Scientist: A tryptophan sits amid leucines and arginines at a helical site on our target, a metal-dependent hydrolase from Acetobacteraceae.

The target sequence is: MFVQERSTLRIQKLLELWYFARAQDVFRHRLSALLPTTLWVRRSPALKLQVMQTQWGNCSPGGTITLNPHLVKAPRDCIDYVILHELCHLKEHNHGPAFWLLLERVMPDWERHKARLDDMAELILQK

The starting minibinder, 92 residues long, is: SEEQAIRSRLDRLQDAVDDGDERGAERIVDRAMRQAGGRNHAEFREITLILLLHFMRFHAELEERANNRRFSRALRRLFRRLRRLVRRRRRR

Predicted structure:
Amino acid sequence: MFVQERSTLRIQKLLELWYFARAQDVFRHRLSALLPTTLWVRRSPALKLQVMQTQWGNCSPGGTITLNPHLVKAPRDCIDYVILHELCHLKEHNHGPAFWLLLERVMPDWERHKARLDDMAELILQK
Amino acid sequence: SEEQAIRSRLDRLQDAVDDGDERGAERIVDRAMRQAGGRNHAEFREITLILLLHFMRFHAELEERANNRRFSRALRRLFRRLRRLVRRRRRR
């Protein structure tokens, strides 16, 4: 293996480690900032980070929120949209009308942020 | 440590990008470029410049996808200045 190739792998690894550590910090801060706007959430949910191929996040039946660390690369409003989407699942388990009314109440312009995130998804997820 | 210094610089640069702070991003990149002109720790400073090069290219493109063309243009200008320096140093 050439020295140049080892340096490139080191640089990629440093960035990956840095993005992951930053995701932990950013997601924790955004979750704390957004929780007061949700009237149905009484306790801070557990938060996990996991790389996922097709999802930005999910909410388990037990109320644990999992976020894709690659989401940290997106604009803050898009990060907030994903977090609020998962917080809504603590009250409405499926995407029926009640879910969307709940999301609209906490983020009236959520469709704009979802659309922006969708436009960026290929770039963010390709590394 | 050197890795802690890189992490701290990336944190500050990402904060500037998140806030749309063109001047803050410029100050951080310009400082890294000036420090690379020093004689000590040449390999560490080269790694730092290459990290910033990848970071700036990615975020300039991301801001363009987000339709922030003025900020994207500013980040791309910084990327091109950084790229010129890195290329000059590598021709040796």

How do the two meet?

Colleague: Binder helix 1 lies against that tryptophan, target W18, and offers acidic side chains to target R10, R22 and R76. Binder helix 3 covers a largely nonpolar stretch that includes target I11, L15, M120 and L123. All structures and shifts in binding here come from computation, not experiment. Each trial mutates the best design so far, which we call the reference.

Scientist: Take D15Q+R65Y first. Binder D15 forms a salt bridge with target R22, and R65 rests against target L123.

Colleague: The pair gives a large predicted loss, and the binder can no longer be placed reliably. Removing the charge that pairs with R22 may contribute, but the two mutations cannot be separated. The starting design remains the reference.

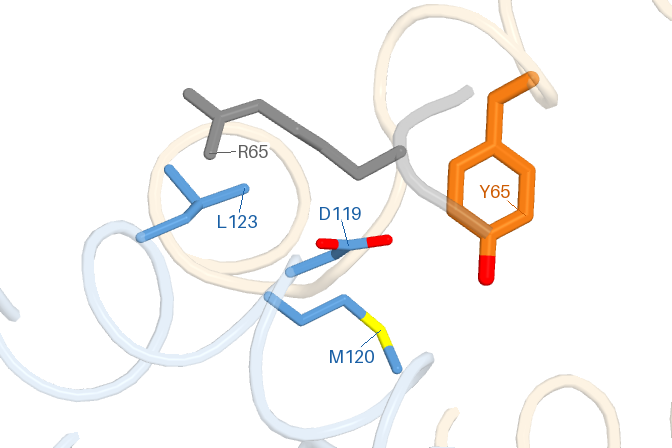
Binder R65Y, laid onto the earlier pose, with the old side chain gray, the new one orange, and target D119, M120 and L123 blue. Throughout, dashed lines are the polar contacts of just the one model drawn; only those that persist from model to model count as bonds in the text.

Scientist: What about R7A? That helix 1 arginine leans on target W18.

Colleague: It comes out ahead in the prediction and becomes the reference. A7 makes a backbone hydrogen bond with W18. Perhaps the small, helix-friendly alanine lets the tryptophan settle against the main chain.

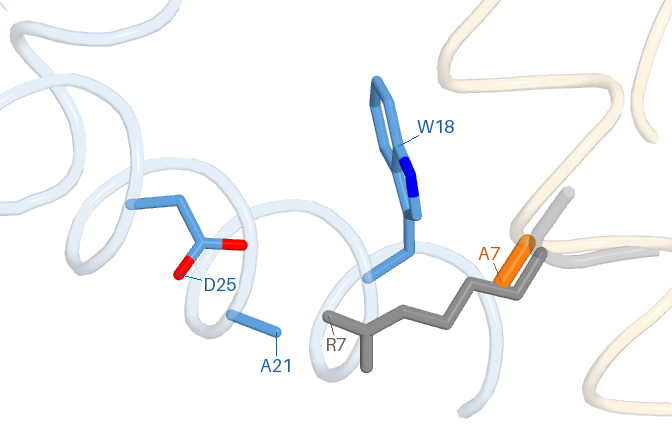
Binder R7A with target W18, A21 and D25.

Scientist: In helix 3, L51 touches target I11, L14 and L15, while H59 hydrogen-bonds to target Y19. How does L51Y+H59Y fare?

Colleague: It is predicted to destabilize the complex severely and is dropped. Y51 keeps only I11, and Y59 merely grazes target Y19 and K73. Binder I6 picks up target L14, and I47 shifts from target R10 to I11. Crowding at 51, the lost hydrogen bond at 59, or both could be responsible.

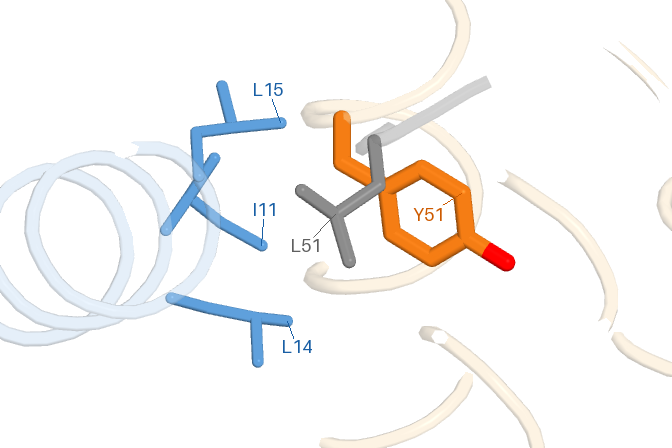
Binder L51Y with target I11, L14 and L15.

Scientist: Binder H54 only brushes target I11 in the reference. What does H54Y do?

Colleague: It is predicted to be neutral, so the reference stands. The tyrosine sits more fully against I11, but binder E3 loses target L14 and I47 loses target R10. Those changes may cancel out.

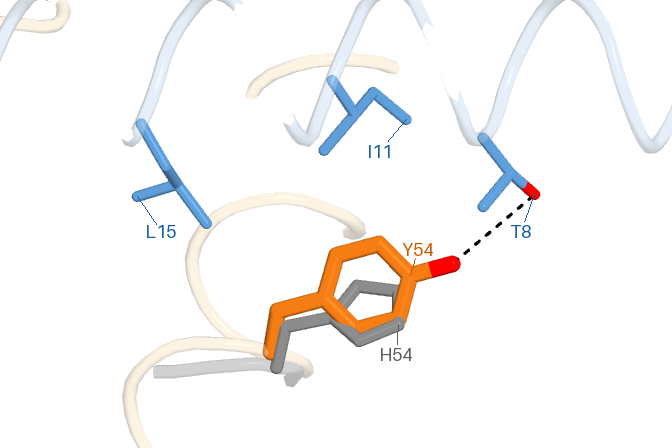
Binder H54Y with target T8, I11 and L15.

Scientist: And F58M? The binder's phenylalanine lies against target K73 and L123.

Colleague: That underperforms in silico, and F58 stays. Methionine retains K73 and reaches target Y19 but gives up L123. A broad, rigid ring probably spans this patch better than a flexible chain does.

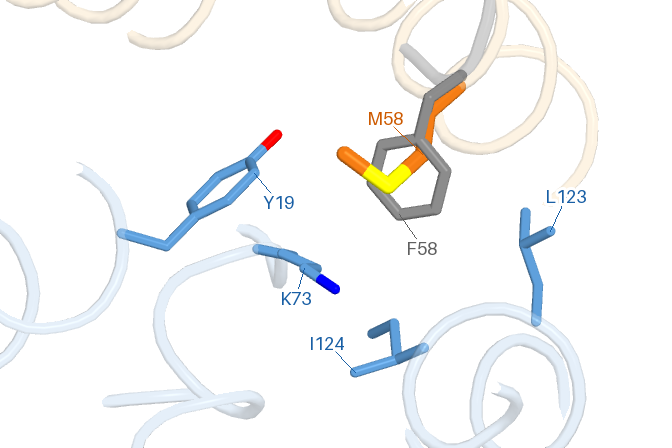
Binder F58M with target Y19, K73, L123 and I124.

Scientist: Binder A66 contacts target M120. What happens with A66V?

Colleague: The prediction is essentially unchanged, and alanine is retained. Valine touches the same methionine, so its extra bulk seems to find nothing more to bury.

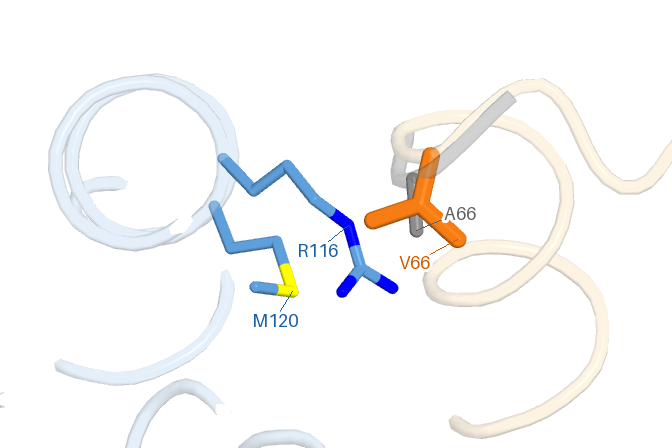
Binder A66V with target R116 and M120.

Scientist: How about L51T+H54Y? Binder L51 still meets target I11, L14 and L15, with H54 at the fringe of I11.

Colleague: This is a predicted gain, and both mutations join R7A in the reference. T51 contacts L15, and Y54 contacts I11. Binder L10 also reaches L15, and E2 forms a salt bridge with target R10. Since H54Y alone is neutral on the same background, L51T makes the difference, either by itself or together with the tyrosine. A smaller residue at 51 may let its neighbors settle closer to the target.

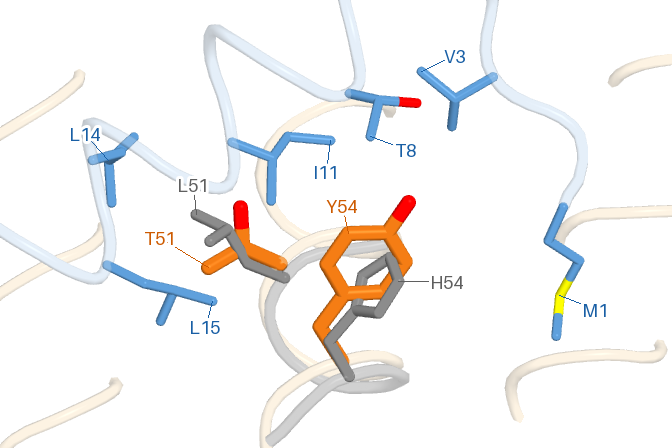
Binder L51T+H54Y with nearby target residues, including T8, I11, L14 and L15.

Scientist: Binder E61 lies against target L123, and R90, in helix 4, hydrogen-bonds to the backbone of target F2. What comes of E61P+R90Q?

Colleague: It is predicted to be strongly deleterious and is discarded. No dependable bound arrangement emerges. Proline lacks the backbone NH that a helix needs, so it could distort helix 3, although R90Q may contribute too.

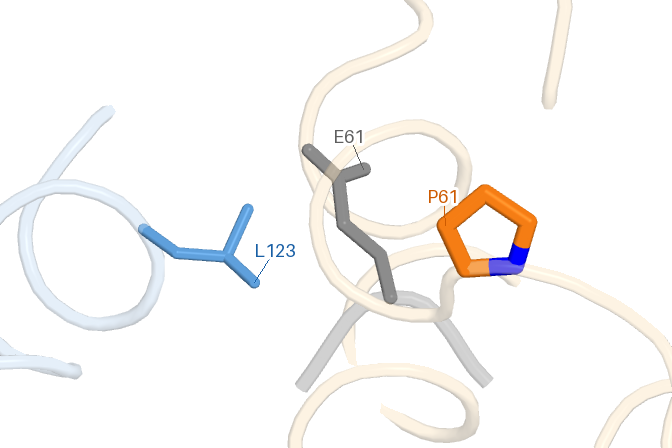
Binder E61P, laid onto the earlier pose, beside target L123.

Scientist: Suppose that same glutamate against target L123 becomes alanine, E61A.

Colleague: The result is level with the reference in silico, so E61 stays. Alanine hardly reaches L123, while binder R65 gains a hydrogen bond to the backbone of target D119. The glutamate side chain looks dispensable, which suggests that its removal is not what sinks the preceding trial.

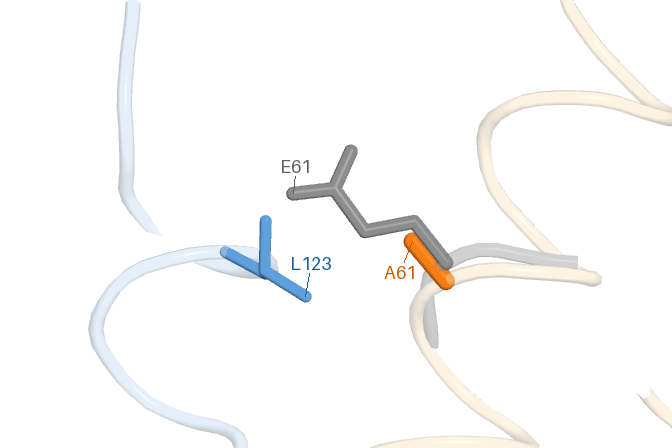
Binder E61A beside target L123.

Scientist: In helix 4, R83 rests on target F2. What does R83M change?

Colleague: There is no clear predicted gain or loss, and it is not adopted. M83 just skims target M1, and the backbone hydrogen bond between binder A7 and target W18 disappears. Apparently neither that bond nor the F2 contact is essential here.

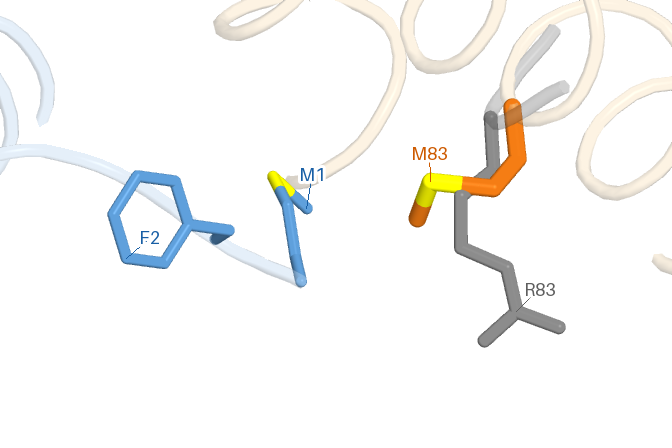
Binder R83M with target M1 and F2.

Scientist: And R83Y, putting a ring where the arginine meets target F2?

Colleague: It is predicted to be neutral as well, leaving the reference alone. Tyrosine keeps the F2 contact, while binder E2 loses its salt bridge with target R10. Pairing two aromatic rings brings no evident net benefit.

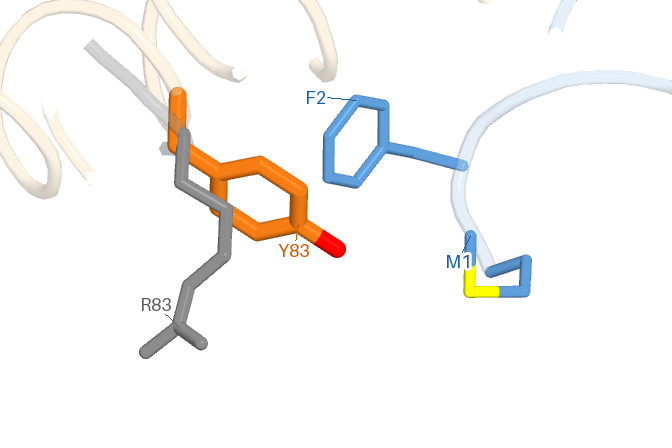
Binder R83Y with target M1 and F2.

Scientist: R83K would keep the positive charge beside target F2. How does it compare?

Colleague: The prediction again scarcely moves, and R83 remains. Lysine makes no lasting contact with the target. With such different replacements tolerated, position 83 probably contributes little.

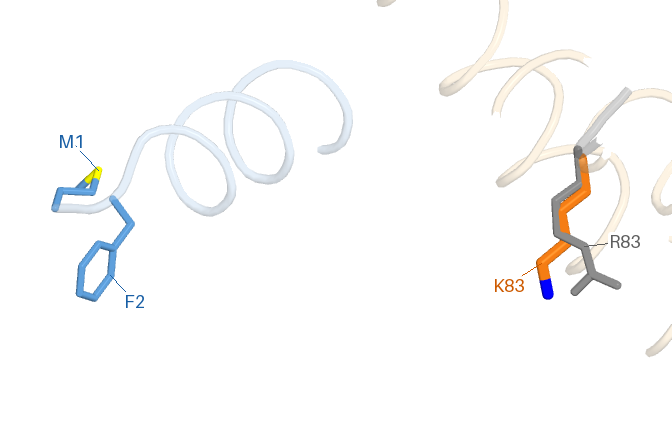
Binder R83K with target M1 and F2.

Scientist: E43R reverses a charge in helix 3, where the glutamate lightly touches target R10. What follows?

Colleague: It comes out about even in the prediction and is not kept. R43 has no consistent target partner, while binder Y54 adds a contact with target T8. Position 43 seems too peripheral for its charge to matter much.

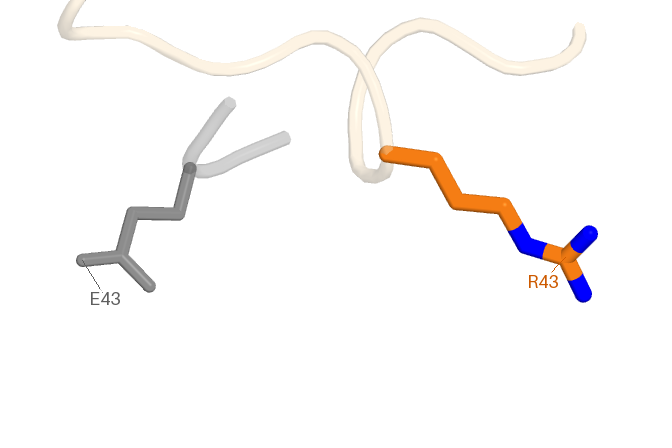
Binder E43R, with the old binder laid onto the new pose and no target residue near enough to draw.

Scientist: Binder T51 touches target L15, and H59 has its hydrogen bond to target Y19. What about T51M+H59M?

Colleague: It falls far behind in the prediction, so the reference holds. M51 reaches target I11, L14 and L15, and binder F58 gains target I124. However, M59 loses the hydrogen bond and only grazes target K73, while binder E2 and L10 let go of target R10 and L15, respectively. As with L51Y+H59Y, a larger residue at 51 arrives together with the loss of H59, so either could be the cause.

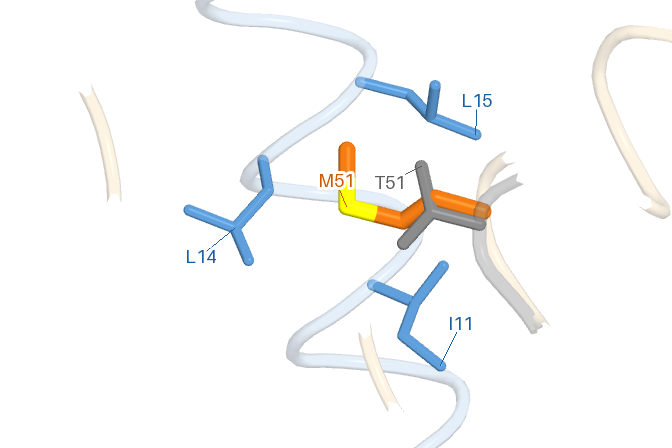
Binder T51M with target I11, L14 and L15.

Scientist: Consider I6V+I47L. Binder I6 contacts target L14, and I47 contacts target R10.

Colleague: Together they are predicted to be neutral, and neither is carried forward. V6 still meets L14, and L47 touches both R10 and L14, but binder E2 loses its salt bridge to R10. This edge appears to tolerate modest reshaping of its nonpolar side chains.

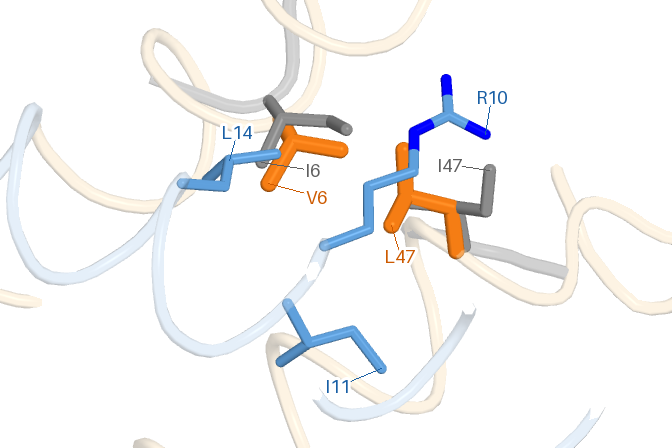
Binder I6V+I47L with target R10, I11 and L14.

Scientist: Back in helix 1, Q14 lies against target W18 and R22. What does Q14M do?

Colleague: It is predicted to stabilize the complex and enters the reference. M14 has the same partners, but a nonpolar chain plausibly suits the indole ring and the arginine's hydrocarbon stem better than an amide does. Elsewhere, binder D19 gains a salt bridge with target R76, H59 meets target K73, and A66 meets target M120, suggesting a better fit beyond the mutation itself.

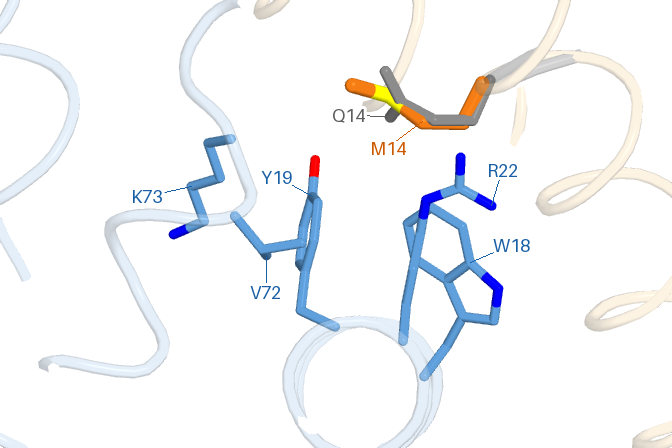
Binder Q14M with target W18, Y19, R22, V72 and K73.

Scientist: Binder E43 now skims target S7, and E61 still rests on target L123. How does E43L+E61P turn out?

Colleague: It underperforms badly in silico and is set aside, with no trustworthy placement on the target. Both trials containing E61P end this way, whereas E61A and E43R are tolerated. That points to proline disrupting helix 3, though E61P is never tried alone.

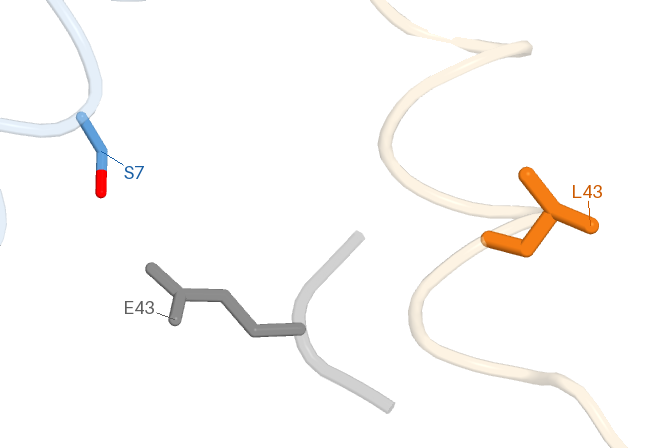
Binder E43L, laid onto the earlier pose, near target S7.

Scientist: Binder R65 makes glancing contact with target D119, M120, E122 and L123. What about R65Q?

Colleague: That is a predicted loss, so arginine stays. Glutamine actually sits more firmly against M120 and L123, so the contacts do not explain the result. One possibility is that arginine offers a diffuse attraction to the acidic D119 and E122.

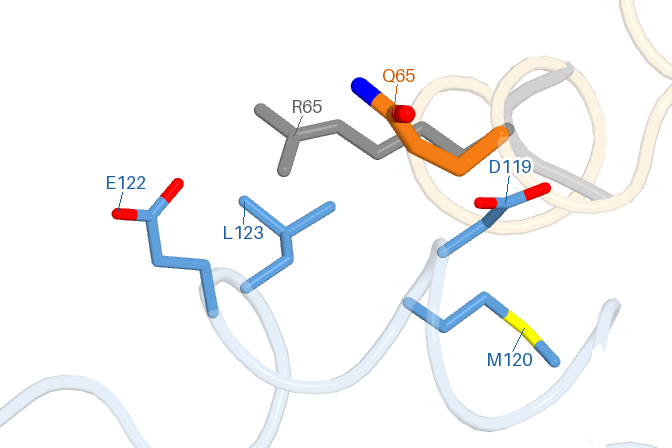
Binder R65Q with target D119, M120, E122 and L123.

Scientist: Which design is best overall?

Colleague: The one carrying R7A+Q14M+L51T+H54Y. It comes out far ahead of the start in the prediction, and its interface is modelled with confidence.

Its sequence is: SEEQAIASRLDRLMDAVDDGDERGAERIVDRAMRQAGGRNHAEFREITLITLLYFMRFHAELEERANNRRFSRALRRLFRRLRRLVRRRRRR

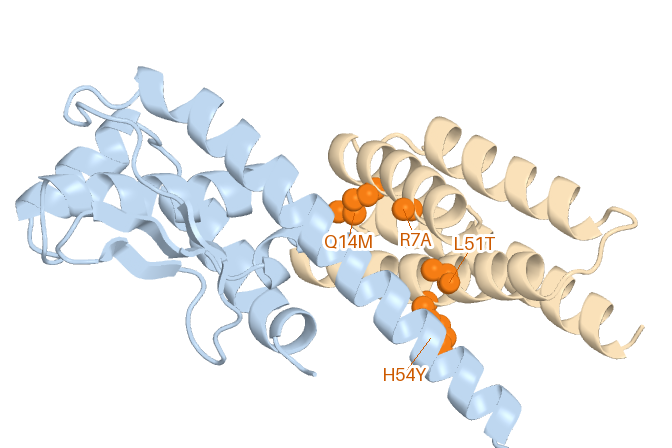
The whole final complex, with the target pale blue, the binder pale orange, and side chains that differ from the start as orange spheres.

Scientist: So what does this target want from a binder?

Colleague: The predictions favor two intact helices with a nonpolar center and acidic partners for the target's arginines. On helix 1, L10 and M14 lie against target W18, with methionine preferred to glutamine at 14 and alanine to arginine at 7. Binder D11 hydrogen-bonds to W18 and joins D15 and D18 around target R22, while D19 pairs with target R76. None of those aspartates is probed on its own.

On helix 3, the favored arrangement is a small threonine at 51 together with tyrosine at 54, covering target I11 and L15. Binder F55 meets W18, H59 hydrogen-bonds to target Y19, an aromatic F58 spans target K73 and L123, and L62 covers the patch around target M120 and I124. Arginine is preferred to glutamine at 65, near the target's acidic residues.

The predictions argue against proline at 61, methionine at 58, and enlarging 51 while replacing H59. The neutral trials at binder positions 6, 43, 47, 66 and 83 suggest some freedom at the edges, but none offers a predicted gain.